# Reshaping a minibinder for a Flavobacteriales synthase subunit

A tyrosine stands out among the loops of this site, offering a binder both an aromatic face and a hydroxyl. It belongs to the target, aminodeoxychorismate/anthranilate synthase component II from Flavobacteriales.

Target sequence: MKSKNIKVVVIDNYDSFTFNLVHYLESLSADVKVIRKDQVEEKHFDNIKHILISPGPGHPNEYTYLDKIIYQYQNSHSILGICLGHQYLASYYGSTLYNLKKVRHGISSELRVVDHEGLFKNIPKKFKIGHYHSWNVKKLSNDLTETALNNNGLNMAFRHKRLNIFGVQFHPESILTEHGKEILKNWLLI

Starting binder, 63 residues: SEEERRRRRMRRFLKAEVKMMLYYQGGYLTDEDIEALVEAYMKNAGLSEEEVREVIEEVLREQ

Predicted structure:
Amino acid sequence: MKSKNIKVVVIDNYDSFTFNLVHYLESLSADVKVIRKDQVEEKHFDNIKHILISPGPGHPNEYTYLDKIIYQYQNSHSILGICLGHQYLASYYGSTLYNLKKVRHGISSELRVVDHEGLFKNIPKKFKIGHYHSWNVKKLSNDLTETALNNNGLNMAFRHKRLNIFGVQFHPESILTEHGKEILKNWLLI
Amino acid sequence: SEEERRRRRMRRFLKAEVKMMLYYQGGYLTDEDIEALVEAYMKNAGLSEEEVREVIEEVLREQ
């Protein structure tokens, strides 16, 4: 089922992935507005229900300018963070992160879904994902539930226990990721 | 044609993905990374092996 005329604001942290992400969202019939991270204002979130925080460089502690936006909209909006956005949201809610230090992680691994509510509704339990990141969640806060892991036990997704706040460490917009478009479709319907 | 537009879009996706991988991987891709890209783009994006390898080489030359 197509997500018709759902309005999405994408907070753009890195242009290369924003293109792929916008394409997938538009193919799902979303009406997408892209706002660069340095131009984000509270008025941009009026009359929309879906906020997507894109991948990006650096450490999530460089992105605390978003704290006011999350504080304002967390109870009324559906918010998804991808890669950097996942890390930022996890940290915002009190999770700890760690650096994977070595460029030893492959660009692909197998994901295992452990909670099929929300993003993973009707998604197979195991599938290949694309991931390329240097930071990962070490310990999720008590406010968040782990929803997926990779085959090395690394956290790959969470949902907030009470709010419509979601994170995926992998890249649903990547061709390496199986079911990425369906995961985005599931999010748009929440 | 629609097929030509689709192939251009898939090549653009591949370029963007390779650039992001290089960013997080410290400026290089292993042989295993390249083979994973080739397999995925052939299977899921319908590009030929030659097309995928040509795009990857192009991005590597640009850095």

The binder's first helix runs past that tyrosine, Tyr132, while its second lies against the target's Ile107, Ile175 and Leu176. Every structure here is computed, and every verdict on binding comes from a prediction of the interface, with nothing measured. Each mutant adds its substitutions to the best design so far and is compared with it.

## 1. E17P and Y23N

In the binder's first helix, Glu17 hydrogen-bonds to target Tyr132 and Ser174, and Tyr23 rests on target Pro57. With E17P and Y23N in place, the starting design is predicted to be outperformed, and both carry forward.

Pro17 sits against target Phe17 and Ile175, while Asn23 makes no lasting contact. Binder Ala16 also reaches target Phe17, so new nonpolar contact may offset the lost hydrogen bonds.

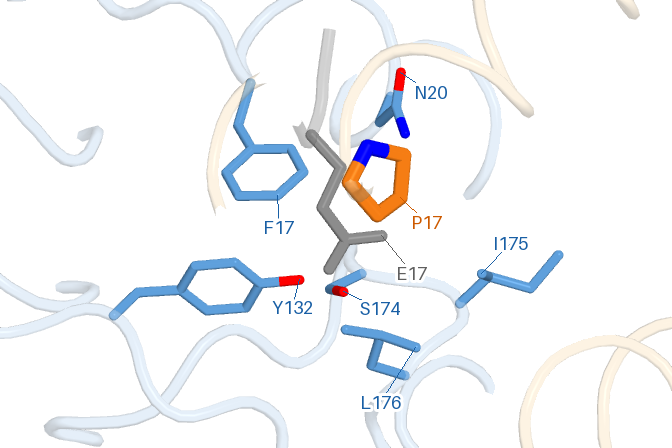
E17P near target Phe17, Tyr132 and Ile175, with the old side chain gray, the new one orange and target residues blue. These views use one predicted model apiece and draw its polar contacts as dashes; a bond that most other predictions lack is treated as absent in the text.

## 2. M20N, Y28D and N44Y

Binder Met20 lies against target Phe17 and Tyr132. Tyr28, in the connecting loop, meets target Arg104, and Asn44, in the second helix, hydrogen-bonds to the target's Ile175 backbone. Introduced together, these substitutions greatly impair predicted binding.

Asn20 hydrogen-bonds to target Ser16 and Tyr44 to target Glu178, but Asp28 loses touch. The new bonds apparently cannot replace the old contacts.

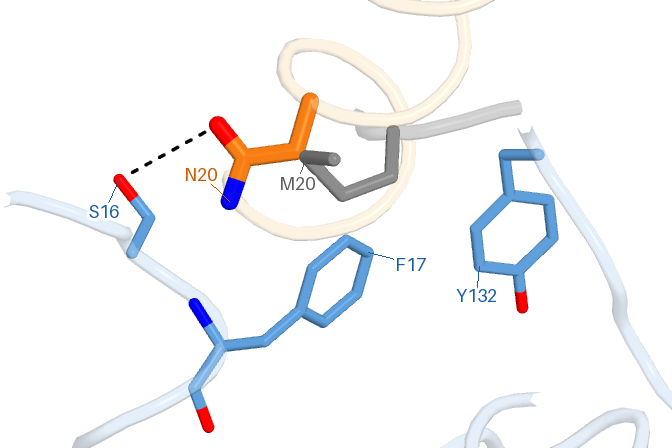
M20N beside target Ser16, Phe17 and Tyr132.

## 3. M10Q and Y24H

In the first helix, binder Met10 grazes target His23, while Tyr24 nestles against target His131, Tyr132 and His133, hydrogen-bonding to both histidines. Consider M10Q with Y24H, which tends to make modelled binding much worse.

Gln10 has no stable partner, and His24 engages only target Tyr132. The shorter ring probably cannot span the same surface.

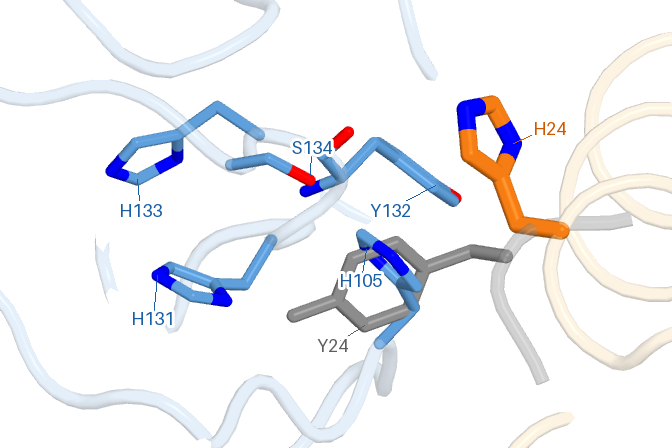
Y24H beside target His131, Tyr132 and His133.

## 4. L29F and K43L

The binder's loop residue Leu29 brushes target Arg104, and Lys43, in the second helix, forms a salt bridge with target Glu178. If both change, the best design so far is expected to remain much the better binder.

Phe29 reaches target Ile107, but Leu43 finds no partner, and binder Phe13 loses some contacts. Removing the charge pair is a plausible cost.

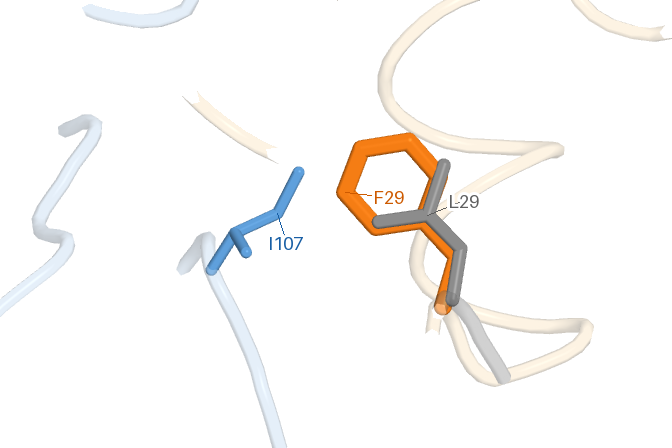
L29F near target Ile107, with the old binder laid onto the new pose.

## 5. R12Y and L37V

Binder Arg12, in the first helix, leans on target Phe19, and Leu37, in the second, bridges target Ile107 and Leu176. In this binder, the pair sharply weakens predicted binding.

Tyr12 keeps the Phe19 contact, but Val37 reaches only Leu176. Valine may be too short for this greasy patch, and it also suits helices less well.

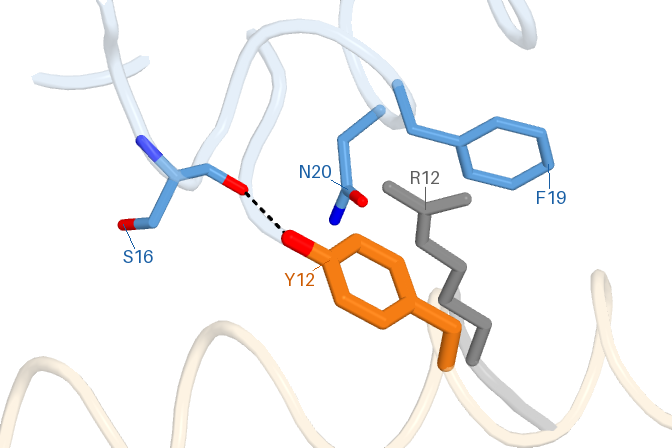
R12Y near target Ser16, Phe19 and Asn20.

## 6. F13I, P17E and M21I

Along the first helix, binder Phe13 touches target Asn20, His23, Tyr24 and Ile175. Pro17 meets target Phe17 and Ile175, and Met21 meets target Ile107, His131 and Tyr132. Taken together, the three substitutions improve computed binding and are kept.

Ile13 settles against target Phe17, Phe19 and Asn20, and Ile21 holds Ile107 and Tyr132. The restored Glu17 hydrogen-bonds to target Tyr132 and Ser174, and binder Tyr24 to the target's Gly56 backbone. Recovering these bonds while keeping nonpolar cover may explain the gain, though no substitution is tested alone.

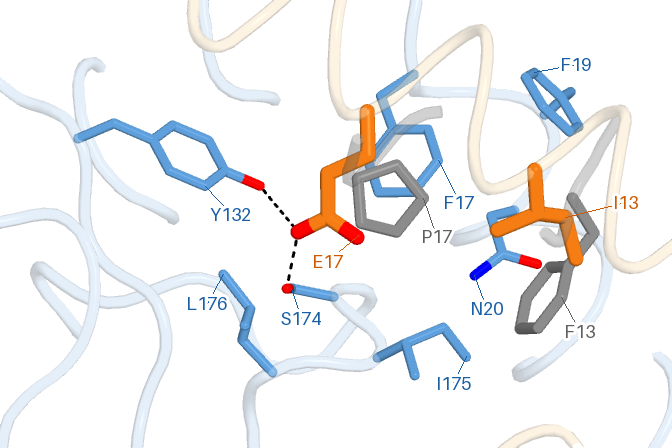
P17E and F13I among target Phe17, Phe19, Tyr132 and Ser174.

## 7. Y24V, A36S and Y41F

Binder Tyr24 bonds to the target's Gly56 backbone and lies against Tyr132. In the second helix, Ala36 skims target Ile107, Ser108 and Leu176, and Tyr41 covers target Ile175. If these changes go ahead, the best design so far is predicted to stay the better binder.

Ser36 touches Ile107 and Phe41 still covers Ile175. Val24 keeps Tyr132 but has no hydroxyl for Gly56, which seems the likeliest cost.

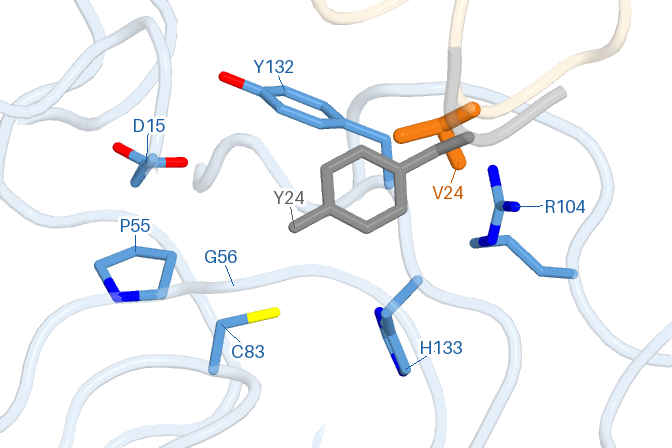
Y24V near target Asp15, Gly56 and Tyr132.

## 8. E17D and A36V

Binder Glu17 hydrogen-bonds to target Tyr132 and Ser174, while Ala36 sits at the edge of target Ile107 and Leu176. When introduced, E17D and A36V severely impair modelled binding.

Val36 makes fuller contact with both nonpolar residues. Asp17 keeps the Tyr132 bond but loses Ser174, suggesting that the acid is now one carbon too short.

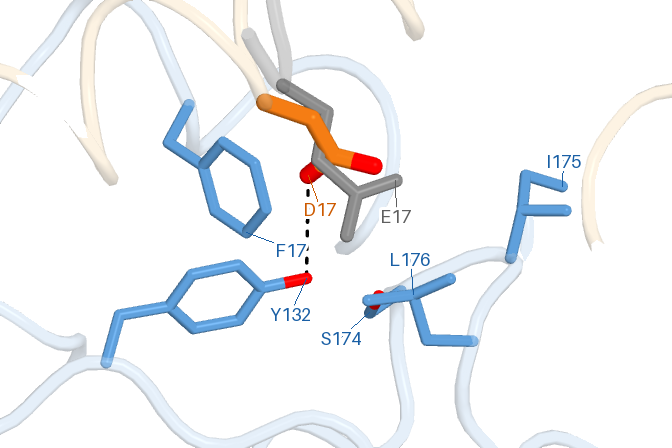
E17D near target Phe17, Tyr132 and Ser174.

## 9. R9Q and Q25K

Toward opposite ends of the first helix, binder Arg9 grazes target His23 and Gln25 grazes target Ile107. Consider R9Q with Q25K, which tends to leave predicted binding about the same, so neither is kept.

Gln9 stays peripheral. Lys25 lies against Ile107 and hydrogen-bonds to the target's His105 backbone, while binder Ile13 loses target Phe19. These changes may cancel.

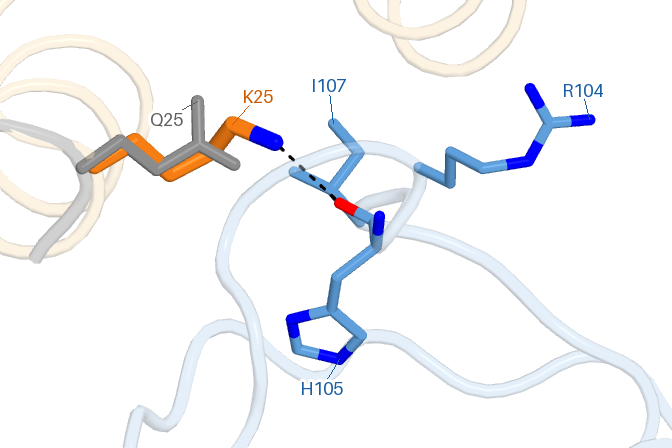
Q25K beside target Arg104, His105 and Ile107.

## 10. E17A and D33H

Binder Glu17 links target Tyr132 and Ser174, and Asp33, in the second helix, rests on target Ile107. With both acids replaced, the best design so far is expected to bind far better than the mutant.

The mutant cannot be placed reliably, so its contacts offer no explanation. Alanine certainly cannot supply glutamate's hydrogen bonds, but His33 may share the blame.

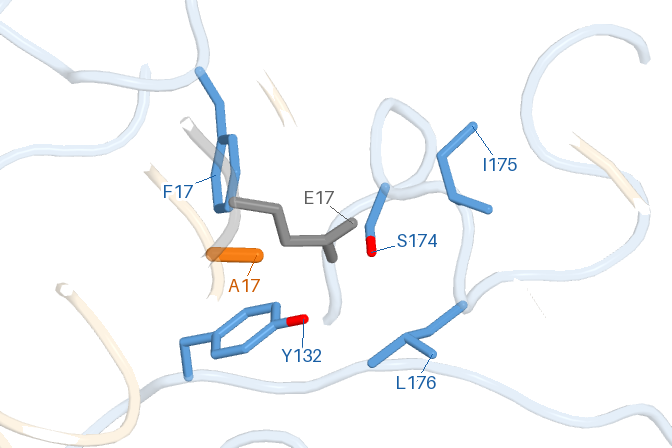
E17A with target Phe17, Tyr132 and Ser174.

## 11. R9Q and D33Q

Binder Arg9 only brushes target His23, and Asp33 sits against target Ile107. Together, these substitutions greatly reduce predicted binding.

Gln9 drifts out of contact and Gln33 still meets Ile107, which explains little. Because R9Q also appears in the neutral mutant 9, suspicion falls on D33Q, perhaps for removing a negative charge near target Arg104.

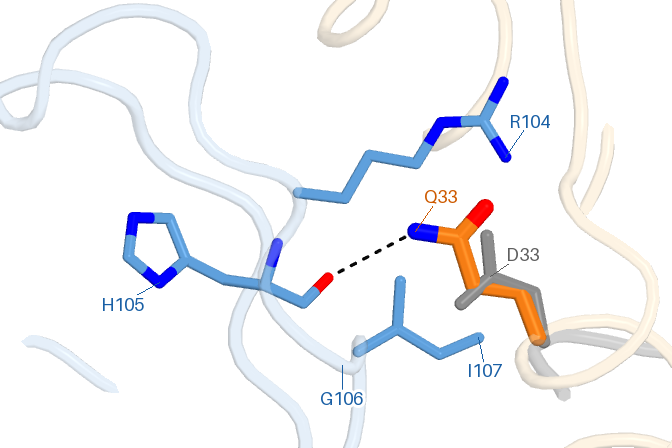
D33Q near target Arg104, His105 and Ile107.

## 12. M10Q and E17D

Binder Met10 has no lasting target partner here, while Glu17 touches target Phe17 and bonds to Tyr132 and Ser174. This pairing tends to worsen computed binding considerably.

Gln10 remains unengaged, and Asp17 merely skims target Asn20 and Ile175. The binder shifts, and its Ile13 loses target Phe17, Phe19 and Asn20. As in mutant 8, aspartate appears to be a poor stand-in for glutamate.

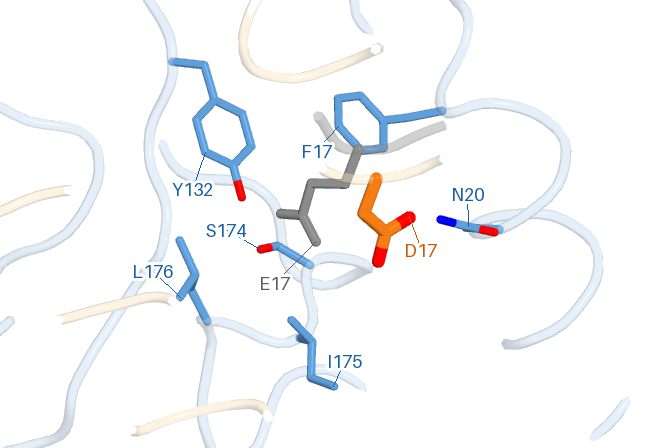
E17D near target Asn20, Tyr132, Ser174 and Ile175.

## 13. A16Y and Y41V

Binder Ala16, in the first helix, fits against target Phe17 and Phe19, and Tyr41 covers target Ile175. If both are replaced, the best design so far is predicted to remain well ahead.

The new residues keep the same partners, but binder Tyr24 loses its bond to target Gly56, and Ala40 loses target Ile175. A bulky Tyr16 might wedge the helix outward, or Val41 might give too little cover.

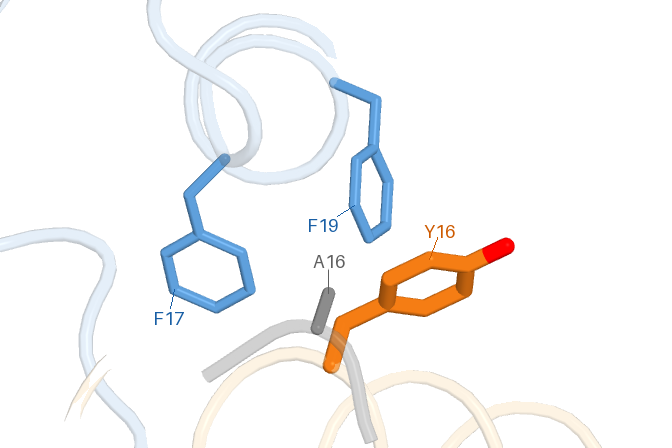
A16Y against target Phe17 and Phe19.

## 14. L37E and Y41D

On the second helix, binder Leu37 contacts target Ile107 and Leu176, and Tyr41 contacts target Ile175. Introducing the two acids drastically impairs predicted binding.

No dependable binding arrangement emerges. Burying charges against nonpolar side chains is generally costly, and it probably disrupts this face of the interface.

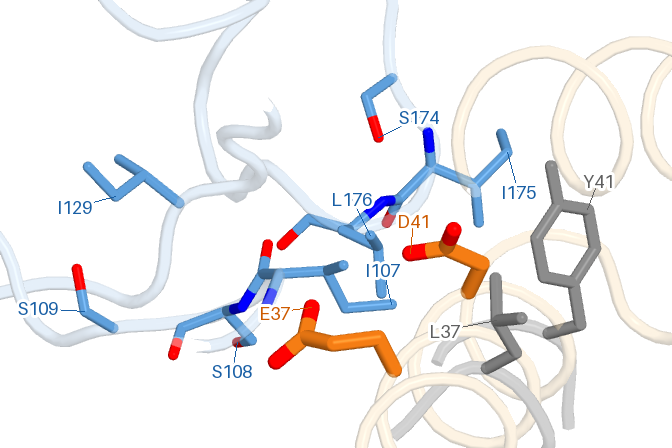
L37E and Y41D near target Ile107, Ile175 and Leu176, with the mutant laid onto the earlier design's pose.

## 15. M20N and Q25M

Binder Met20 lies against target Phe17 and Tyr132, while Gln25 just reaches target Ile107. Consider M20N with Q25M, which tends to improve modelled binding, so both are kept.

Asn20 hydrogen-bonds to target Ser16 and stays beside Phe17. Met25 spreads across target Arg104, His105, Ile107 and Tyr132, and binder Tyr24 gains a bond to target Asp15. Methionine's flexible, nonpolar chain plausibly fills this space better than glutamine. M20N also appears in mutant 2, so that setback may stem from its companions.

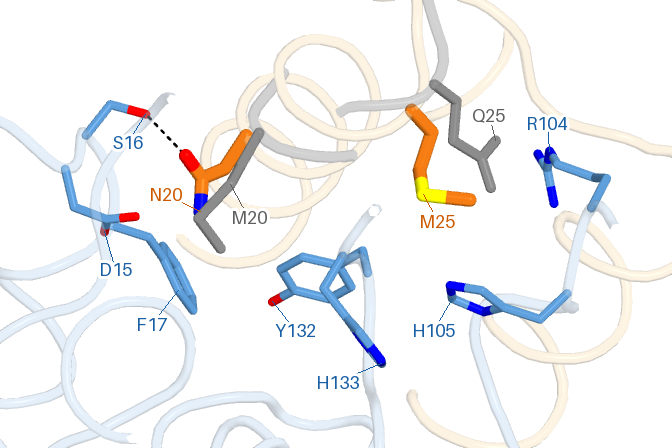
M20N and Q25M among target Ser16, Phe17, Arg104, His105 and Tyr132.

## What the predictions favor

Mutant 15 is the best design overall, with a confidently modelled interface and far better predicted binding than the start. It carries F13I, M20N, M21I, Y23N and Q25M, with Glu17 restored.

Final sequence: SEEERRRRRMRRILKAEVKNILNYMGGYLTDEDIEALVEAYMKNAGLSEEEVREVIEEVLREQ

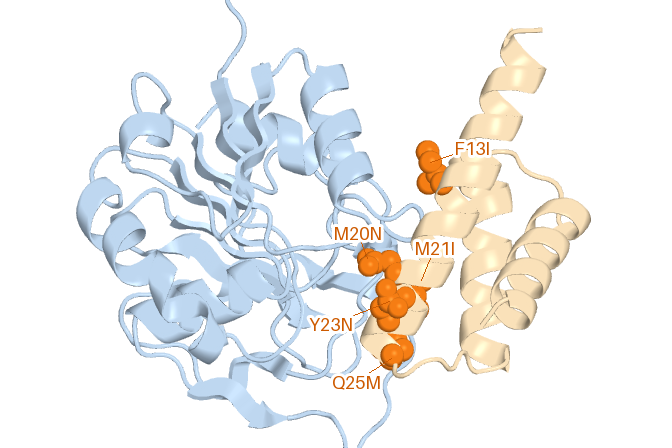
The final complex, with the target pale blue, the binder pale orange and side chains that differ from the start as orange spheres.

Since substitutions always come in groups, each preference is an inference. On the binder's first helix, the predictions favor Glu17 reaching target Tyr132 and Ser174, although proline is tolerated in an earlier background. They also favor Tyr24, which reaches target Asp15 and Gly56. Around these, Ile13 and a small Ala16 meet target Phe17, Asn20 bonds to target Ser16, and nonpolar Ile21 and Met25 cover target Ile107 and Tyr132.

On the second helix, they favor large hydrophobic side chains at 37 and 41 against target Ile107, Leu176 and Ile175. Polar residues frame that patch: binder Asp33 pairs with target Arg104, Lys43 pairs with target Glu178, and Asn44 bonds to the target's Ile175 backbone.

The predictions argue against aspartate or alanine at binder position 17, a shorter side chain at 24, bulk at 16, valine or acids at 37 and 41, and removing the charges at 33 and 43.